The target is low molecular weight phosphotyrosine protein phosphatase 2 (primo-2) from Drosophila melanogaster.

Target sequence: MGKRSQKSSVLMVCVGNLCRSPIAEAVMRDLVARAGLQGEWHVESAGIEDWHSGHQPDERALNVLARHNIEYNGKARVLAPEDFLEFDYIFAMDLSNLAALRRMAPKGTTAKLLILGNFGLKPDERIIEDPYYDIGEASFEEIYRQCSIACRNFLKQARLKQIM

Starting nanobody, numbered sequentially along the chain: EVQLVESGGGLVQPGGSLTLSCAASGSTFSRYALAWYRQAPGKKRELVAGITSGGRTVYMDSVKGRFTISRDNAKNSVYLQMNSLRAEDTAVYYCAAHTWSEPYGRLDYWGQGTLVTVSS

This is the structural model for those sequences.
Amino acid sequence: MGKRSQKSSVLMVCVGNLCRSPIAEAVMRDLVARAGLQGEWHVESAGIEDWHSGHQPDERALNVLARHNIEYNGKARVLAPEDFLEFDYIFAMDLSNLAALRRMAPKGTTAKLLILGNFGLKPDERIIEDPYYDIGEASFEEIYRQCSIACRNFLKQARLKQIM
Amino acid sequence: EVQLVESGGGLVQPGGSLTLSCAASGSTFSRYALAWYRQAPGKKRELVAGITSGGRTVYMDSVKGRFTISRDNAKNSVYLQMNSLRAEDTAVYYCAAHTWSEPYGRLDYWGQGTLVTVSS
Repeated sequence: MGKRSQKSSVLMVCVGNLCRSPIAEAVMRDLVARAGLQGEWHVESAGIEDWHSGHQPDERALNVLARHNIEYNGKARVLAPEDFLEFDYIFAMDLSNLAALRRMAPKGTTAKLLILGNFGLKPDERIIEDPYYDIGEASFEEIYRQCSIACRNFLKQARLKQIM
Repeated sequence: EVQLVESGGGLVQPGGSLTLSCAASGSTFSRYALAWYRQAPGKKRELVAGITSGGRTVYMDSVKGRFTISRDNAKNSVYLQMNSLRAEDTAVYYCAAHTWSEPYGRLDYWGQGTLVTVSS
């Protein structure tokens, strides 16, 4: 059993890959790095819609990440059928995202399609809402908080299963 | 650059209807995400409805079922049909365009606003 063939992989998904999923990706990647697990985890993000492929995230997302000392250099990309076979976990931010993932998943999908907020967030906070039309950065800071809790709880749970 | 001009505001009775229009100048209207925001006295400006370049819509909860956003790319216009109006809908309504420009990232353009007053 090769360690690279057993590398855990996470894909964070929102509609445009500009606001929520880049934050979730950045937070998860940062947590993995801080735990010394870069060789064991692969993290990406993607969008359901092909609106802005190739573009950097919303500057508000980048500003919130920078305030928390996280750099992000990723660019938006659209979700591809191969992702459902190549990733172990595909995380939706909200129920609309999850419904879209389920509709898009090809026959033979091996990825687990999950709501990110189900990991450690209170019931009334489990939906990570689309901030695209919000004014200012407050909703982006809230998304950062939600992602931080959820990614930390997910990583803890995943590592316990790997040990056991 | 784009300029946005709202029209259609006015005084209306509770239960009435009103259509807001926003005309845009500029050559890339079809690429913008468009939205209506409103600001009541003493309150922060809040999203009312949005529509992406691909036509996907979003609405604040209190207006769902009563308001409809639409766009007409041939006329460079976005509309807000407001039905079953309530006193709480009283606000200045703003048209906004959100776009992406390399290397500047997200750019937002705002109209000057149009007043909607719902009063008996």

All structures and outcomes here are computed, with the effect of each change inferred from a predicted interface rather than measured.

The first step applies R31S+A33R+V58K to the starting binder, whose placement on the target is too uncertain to assign contacts to R31 and A33 in CDR1 or V58 in CDR2. The combination is predicted to be neutral. The variant is no more reliably placed, so the starting sequence remains the current lead.

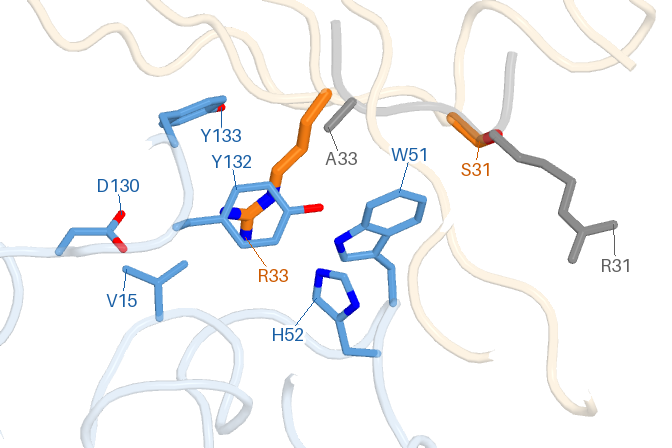
Binder changes A33R and R31S, with old side chains in gray, new ones in orange, and target V15, W51, H52, D130, Y132 and Y133 in blue. Dashes in these pictures mark polar contacts in a single prediction; some don't hold up in repeat predictions, and the text doesn't count them.

The next step, Y32W+V58R, also replaces binder residues with no assignable contacts. The result is a large predicted gain, and the variant becomes the current lead. The binder now takes up a defined position, in which its R58 hydrogen-bonds to the backbone of target D130 and lies against target Y133, while its W32 has no consistent partner. Arginine's long chain and hydrogen-donating tip plausibly suit a site that offers both a ring and a backbone carbonyl, although this step does not separate the two changes.

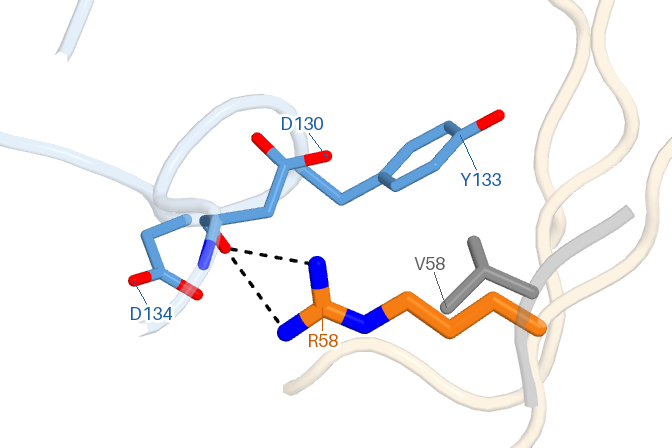
Binder change V58R with target D130, Y133 and D134.

A35G+G50L+W100R+R106W alters all three binding loops. In the current lead, A35 rests against target Y133 and G50 grazes it. In CDR3, W100 hydrogen-bonds to target H55 and packs against H55 and Q56. Binder R106 forms a salt bridge with target D58, sits near the like-charged target R60, and engages target Y132 through packing and a backbone hydrogen bond. The set is computed to be strongly unfavorable and is dropped. No reliable binding mode remains, possibly because several complementary contacts are disturbed at once.

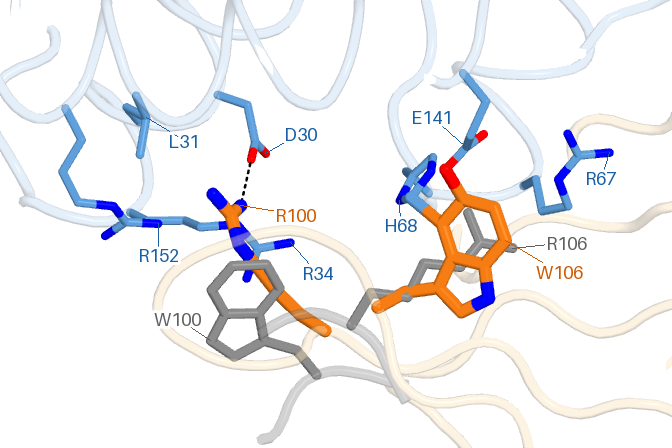
Binder changes W100R and R106W, with the old binder laid onto the new pose and target D30, L31, R34, R67, H68, E141 and R152 drawn.

In R31I+W32Y+S53H, the two CDR1 residues being replaced have no steady target contact, and S53 in CDR2 only brushes target W51. This step is predicted to impair binding and is not kept. Binder H53 packs against target W51 and binder W100 gains contact with target D58, but binder R58 loses its packing on target Y133. That loss may outweigh the additions, though it cannot be traced to one change.

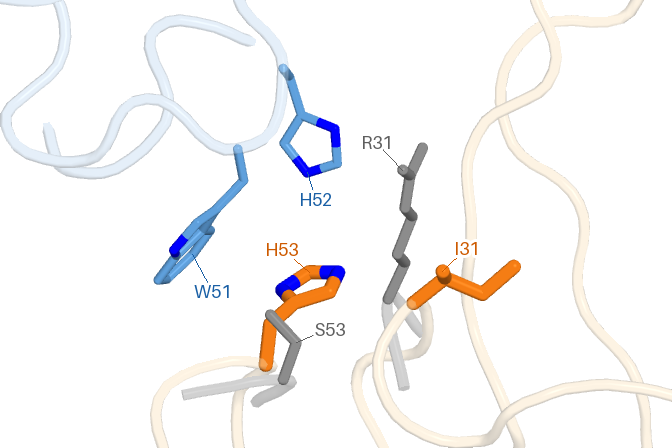
Binder changes S53H and R31I with target W51 and H52.

R31S+W32N+A33Y rewrites three consecutive CDR1 residues, of which only A33 has a steady contact, against target Y132. A large predicted loss follows, and the current lead stands. The variant cannot be placed with confidence. One possible reason is that a tyrosine ring does not fit where alanine's methyl group meets the target.

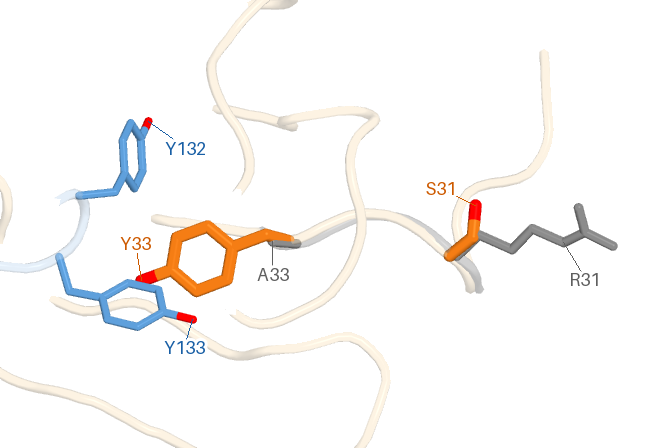
Binder changes A33Y and R31S near target Y132 and Y133, with the old binder laid onto the new pose.

R31S+W32Y+A33F varies the same stretch, again including the alanine that touches target Y132. It is predicted to be strongly deleterious and is discarded. The binding mode is again undefined, even though position 32 stays aromatic and the ring at 33 lacks a hydroxyl. Crowding at 33 would explain both results, but the two variants also share R31S.

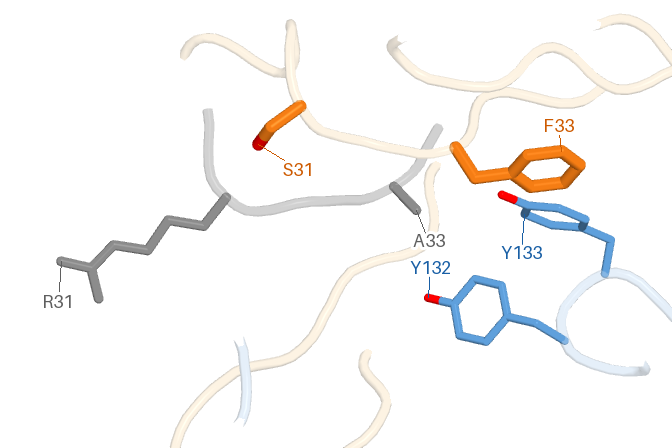
Binder changes A33F and R31S with target Y132 and Y133.

The following step is R31L+W32Y+S53Y+Y104Q. Of the old residues, S53 lightly touches target W51, while R31, W32 and the CDR3 residue Y104 make no lasting contact. The combination is predicted to improve binding and becomes the current lead. Binder Y32 now hydrogen-bonds to target E49 and nestles among target W51, H52 and Y132. Binder Y53 packs against target W51, with marginal contacts from L31 to the same ring and from Q104 to target Q56.

Elsewhere, binder A33 shifts from target Y132 to Y133 and binder R58 gains packing on target D130, while binder T52 and W100 lose their packing on target W51 and Q56, respectively. Tyrosine seems suited to this aromatic patch with an acidic edge, since it offers both a ring and a hydroxyl. However, Y32 has no steady contact in the R31I+W32Y+S53H variant, so its role appears to depend on the accompanying residues.

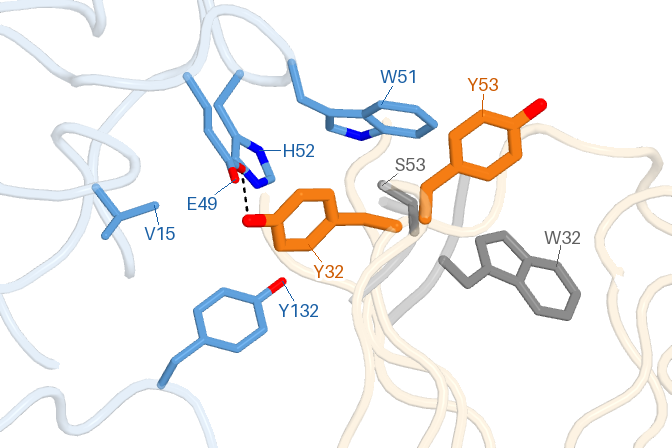
Binder changes W32Y and S53Y with target V15, E49, W51, H52 and Y132.

L34M alone replaces a CDR1 leucine that has no consistent contact with the target. It is expected to hurt, and leucine is retained. The methionine just reaches target Y133, and binder A33 and W100 regain packing on target Y132 and Q56, respectively. Binder R58, however, loses both packing and a salt bridge with target D130. The change may therefore act indirectly, by shifting how the loops sit.

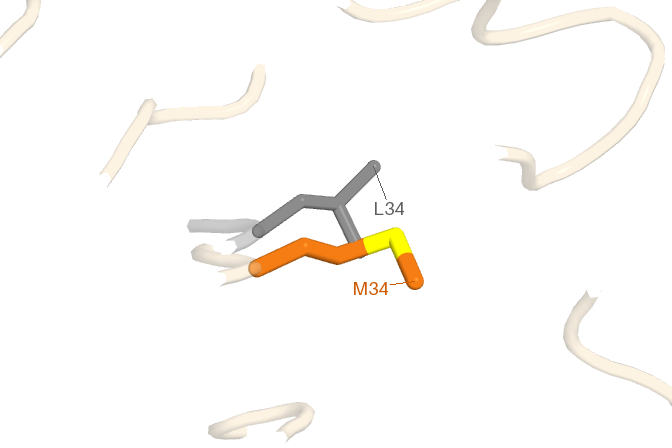
Binder change L34M, with no target residue close enough to be drawn.

F29V+S30R+G54S changes two CDR1 residues that skim target W51 and a CDR2 glycine with no steady partner. The computed effect is roughly neutral, and the current lead is unchanged. Binder V29 has no regular contact, while R30 and S54 only graze target W51 and E49, respectively. Binder W100 gains a hydrogen bond to the backbone of target Q56 and packing on target Y132, but binder Y53 no longer packs against target W51. These shifts may cancel.

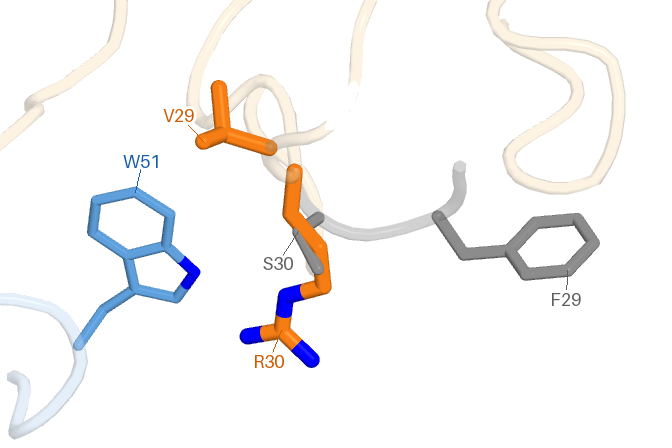
Binder changes S30R and F29V with target W51.

In F29V+L31I+L107T, the outgoing F29 and L31 touch target W51 only faintly, and L107 in CDR3 has no steady contact. This step is computed to be favorable, and all three changes pass into the current lead. Binder I31 keeps the faint contact with target W51, while V29 and T107 have no consistent partners. The contacts do not explain the gain.

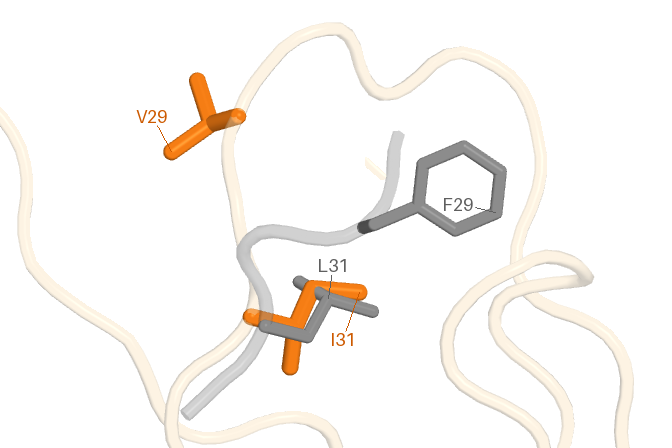
Binder changes L31I and F29V, with no target residue near enough to be drawn.

V29F+A33S+Q104S comes next. Binder V29 has no steady contact, A33 lies against target Y133, and Q104 brushes target Q56 and E59. The outcome is a predicted loss, so the variant is set aside. F29 and S104 behave much like the residues they replace. S33 hydrogen-bonds to target Y132 and packs against both target tyrosines, and binder W100 adds packing on target H52. Extra contacts thus need not improve a prediction. Burying a hydroxyl at 33 may carry a cost, but that change is not isolated.

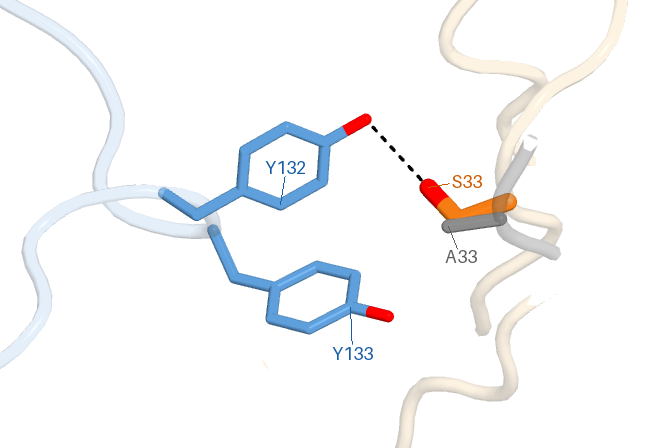
Binder change A33S with target Y132 and Y133.

W100S replaces the CDR3 tryptophan that rests on target H55 and Q56. This single change is predicted to be deleterious, and tryptophan stays. The serine hydrogen-bonds to target W51 and H52, binder E102 packs against and hydrogen-bonds to target H55, and binder Q104 hydrogen-bonds to target Q56. These polar contacts apparently do not make up for the broad indole surface, perhaps because they must compete with water.

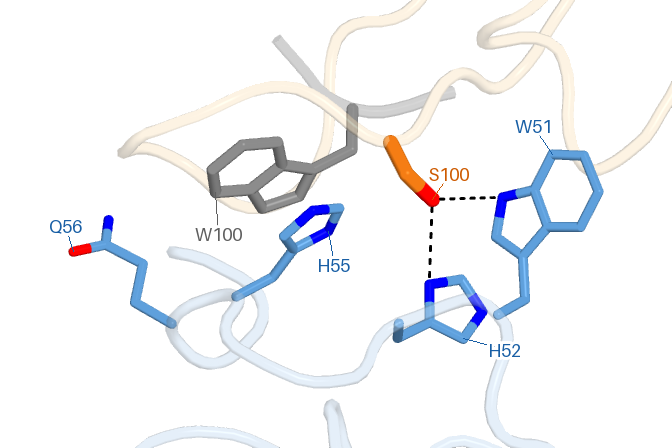
Binder change W100S with target W51, H52, H55 and Q56.

V29F+L34M+Q104S replaces two CDR1 residues without steady contacts and the glutamine that skims target Q56 and E59. Predicted binding is about the same, and the current lead is kept. Neither F29 nor M34 engages the target consistently, and S104 retains only a light touch on target Q56. Because L34M alone is unfavorable in an earlier lead, its effect seems to depend on context. This variant also shares V29F+Q104S with the one carrying A33S, which points to A33S as the likelier source of that loss.

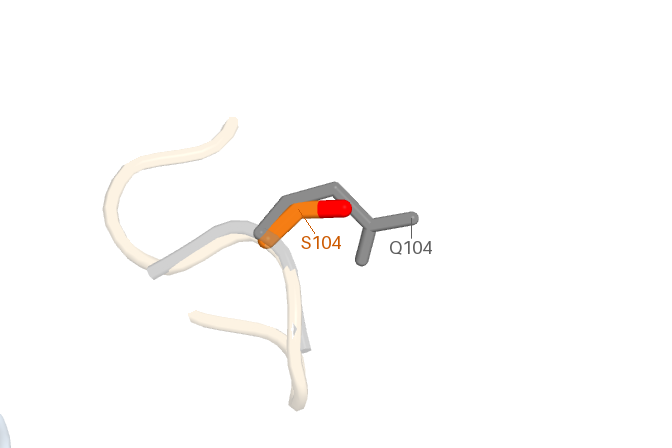
Binder change Q104S, with no target residue close enough to be drawn.

A33M+H98V changes the CDR1 alanine beside target Y133 and a CDR3 histidine that packs against target Y132 and Y133. The pair is expected to hurt severely and is not adopted. The binder no longer has a dependable placement. Added bulk at 33, loss of the ring at 98, or both could spoil the fit around the two tyrosines.

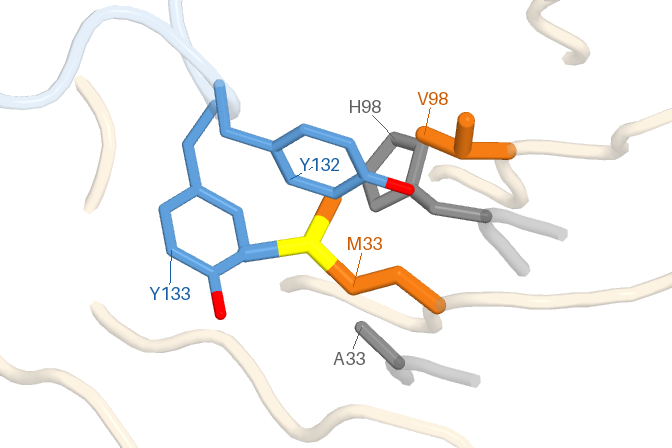
Binder changes A33M and H98V with target Y132 and Y133.

The best design overall is the lead produced by F29V+L31I+L107T. It differs from the start by F29V+R31I+S53Y+V58R+Y104Q+L107T, with position 32 back at its original tyrosine. It shows a large predicted gain over the start, and its interface is modelled with confidence.

Final sequence: EVQLVESGGGLVQPGGSLTLSCAASGSTVSIYALAWYRQAPGKKRELVAGITYGGRTRYMDSVKGRFTISRDNAKNSVYLQMNSLRAEDTAVYYCAAHTWSEPQGRTDYWGQGTLVTVSS

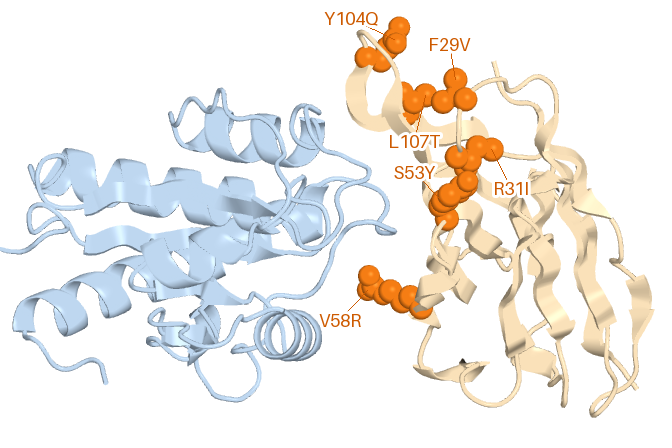
The whole final complex, with the target in pale blue, the binder in pale orange and side chains that differ from the start as orange spheres.

The predictions favor a binder that closely surrounds target Y132 and Y133. Small alanines at binder positions 33 and 35 lie against Y133, as does framework L47, while binder H98 meets both rings. Target Y133 also hydrogen-bonds to the backbone of binder I51 and, through its own backbone, to framework Y37. That tyrosine and framework R45 cover target I135. These framework residues and I51 are never varied, so their value is inferred from the structure alone.

Around this center, the predictions favor aromatic side chains and arginines. Binder Y32 fits among target E49, W51, H52 and Y132, and W100 covers target H55 and Q56, where a single change supports tryptophan over serine. Binder R58 reaches the backbone of target D130, while R56 and R106 form salt bridges with target E49 and D58, respectively. The predictions disfavor variants that enlarge A33, give up the indole at 100, or replace several residues around the two target tyrosines together, and added hydrogen bonds are not in themselves a sign of better predicted binding.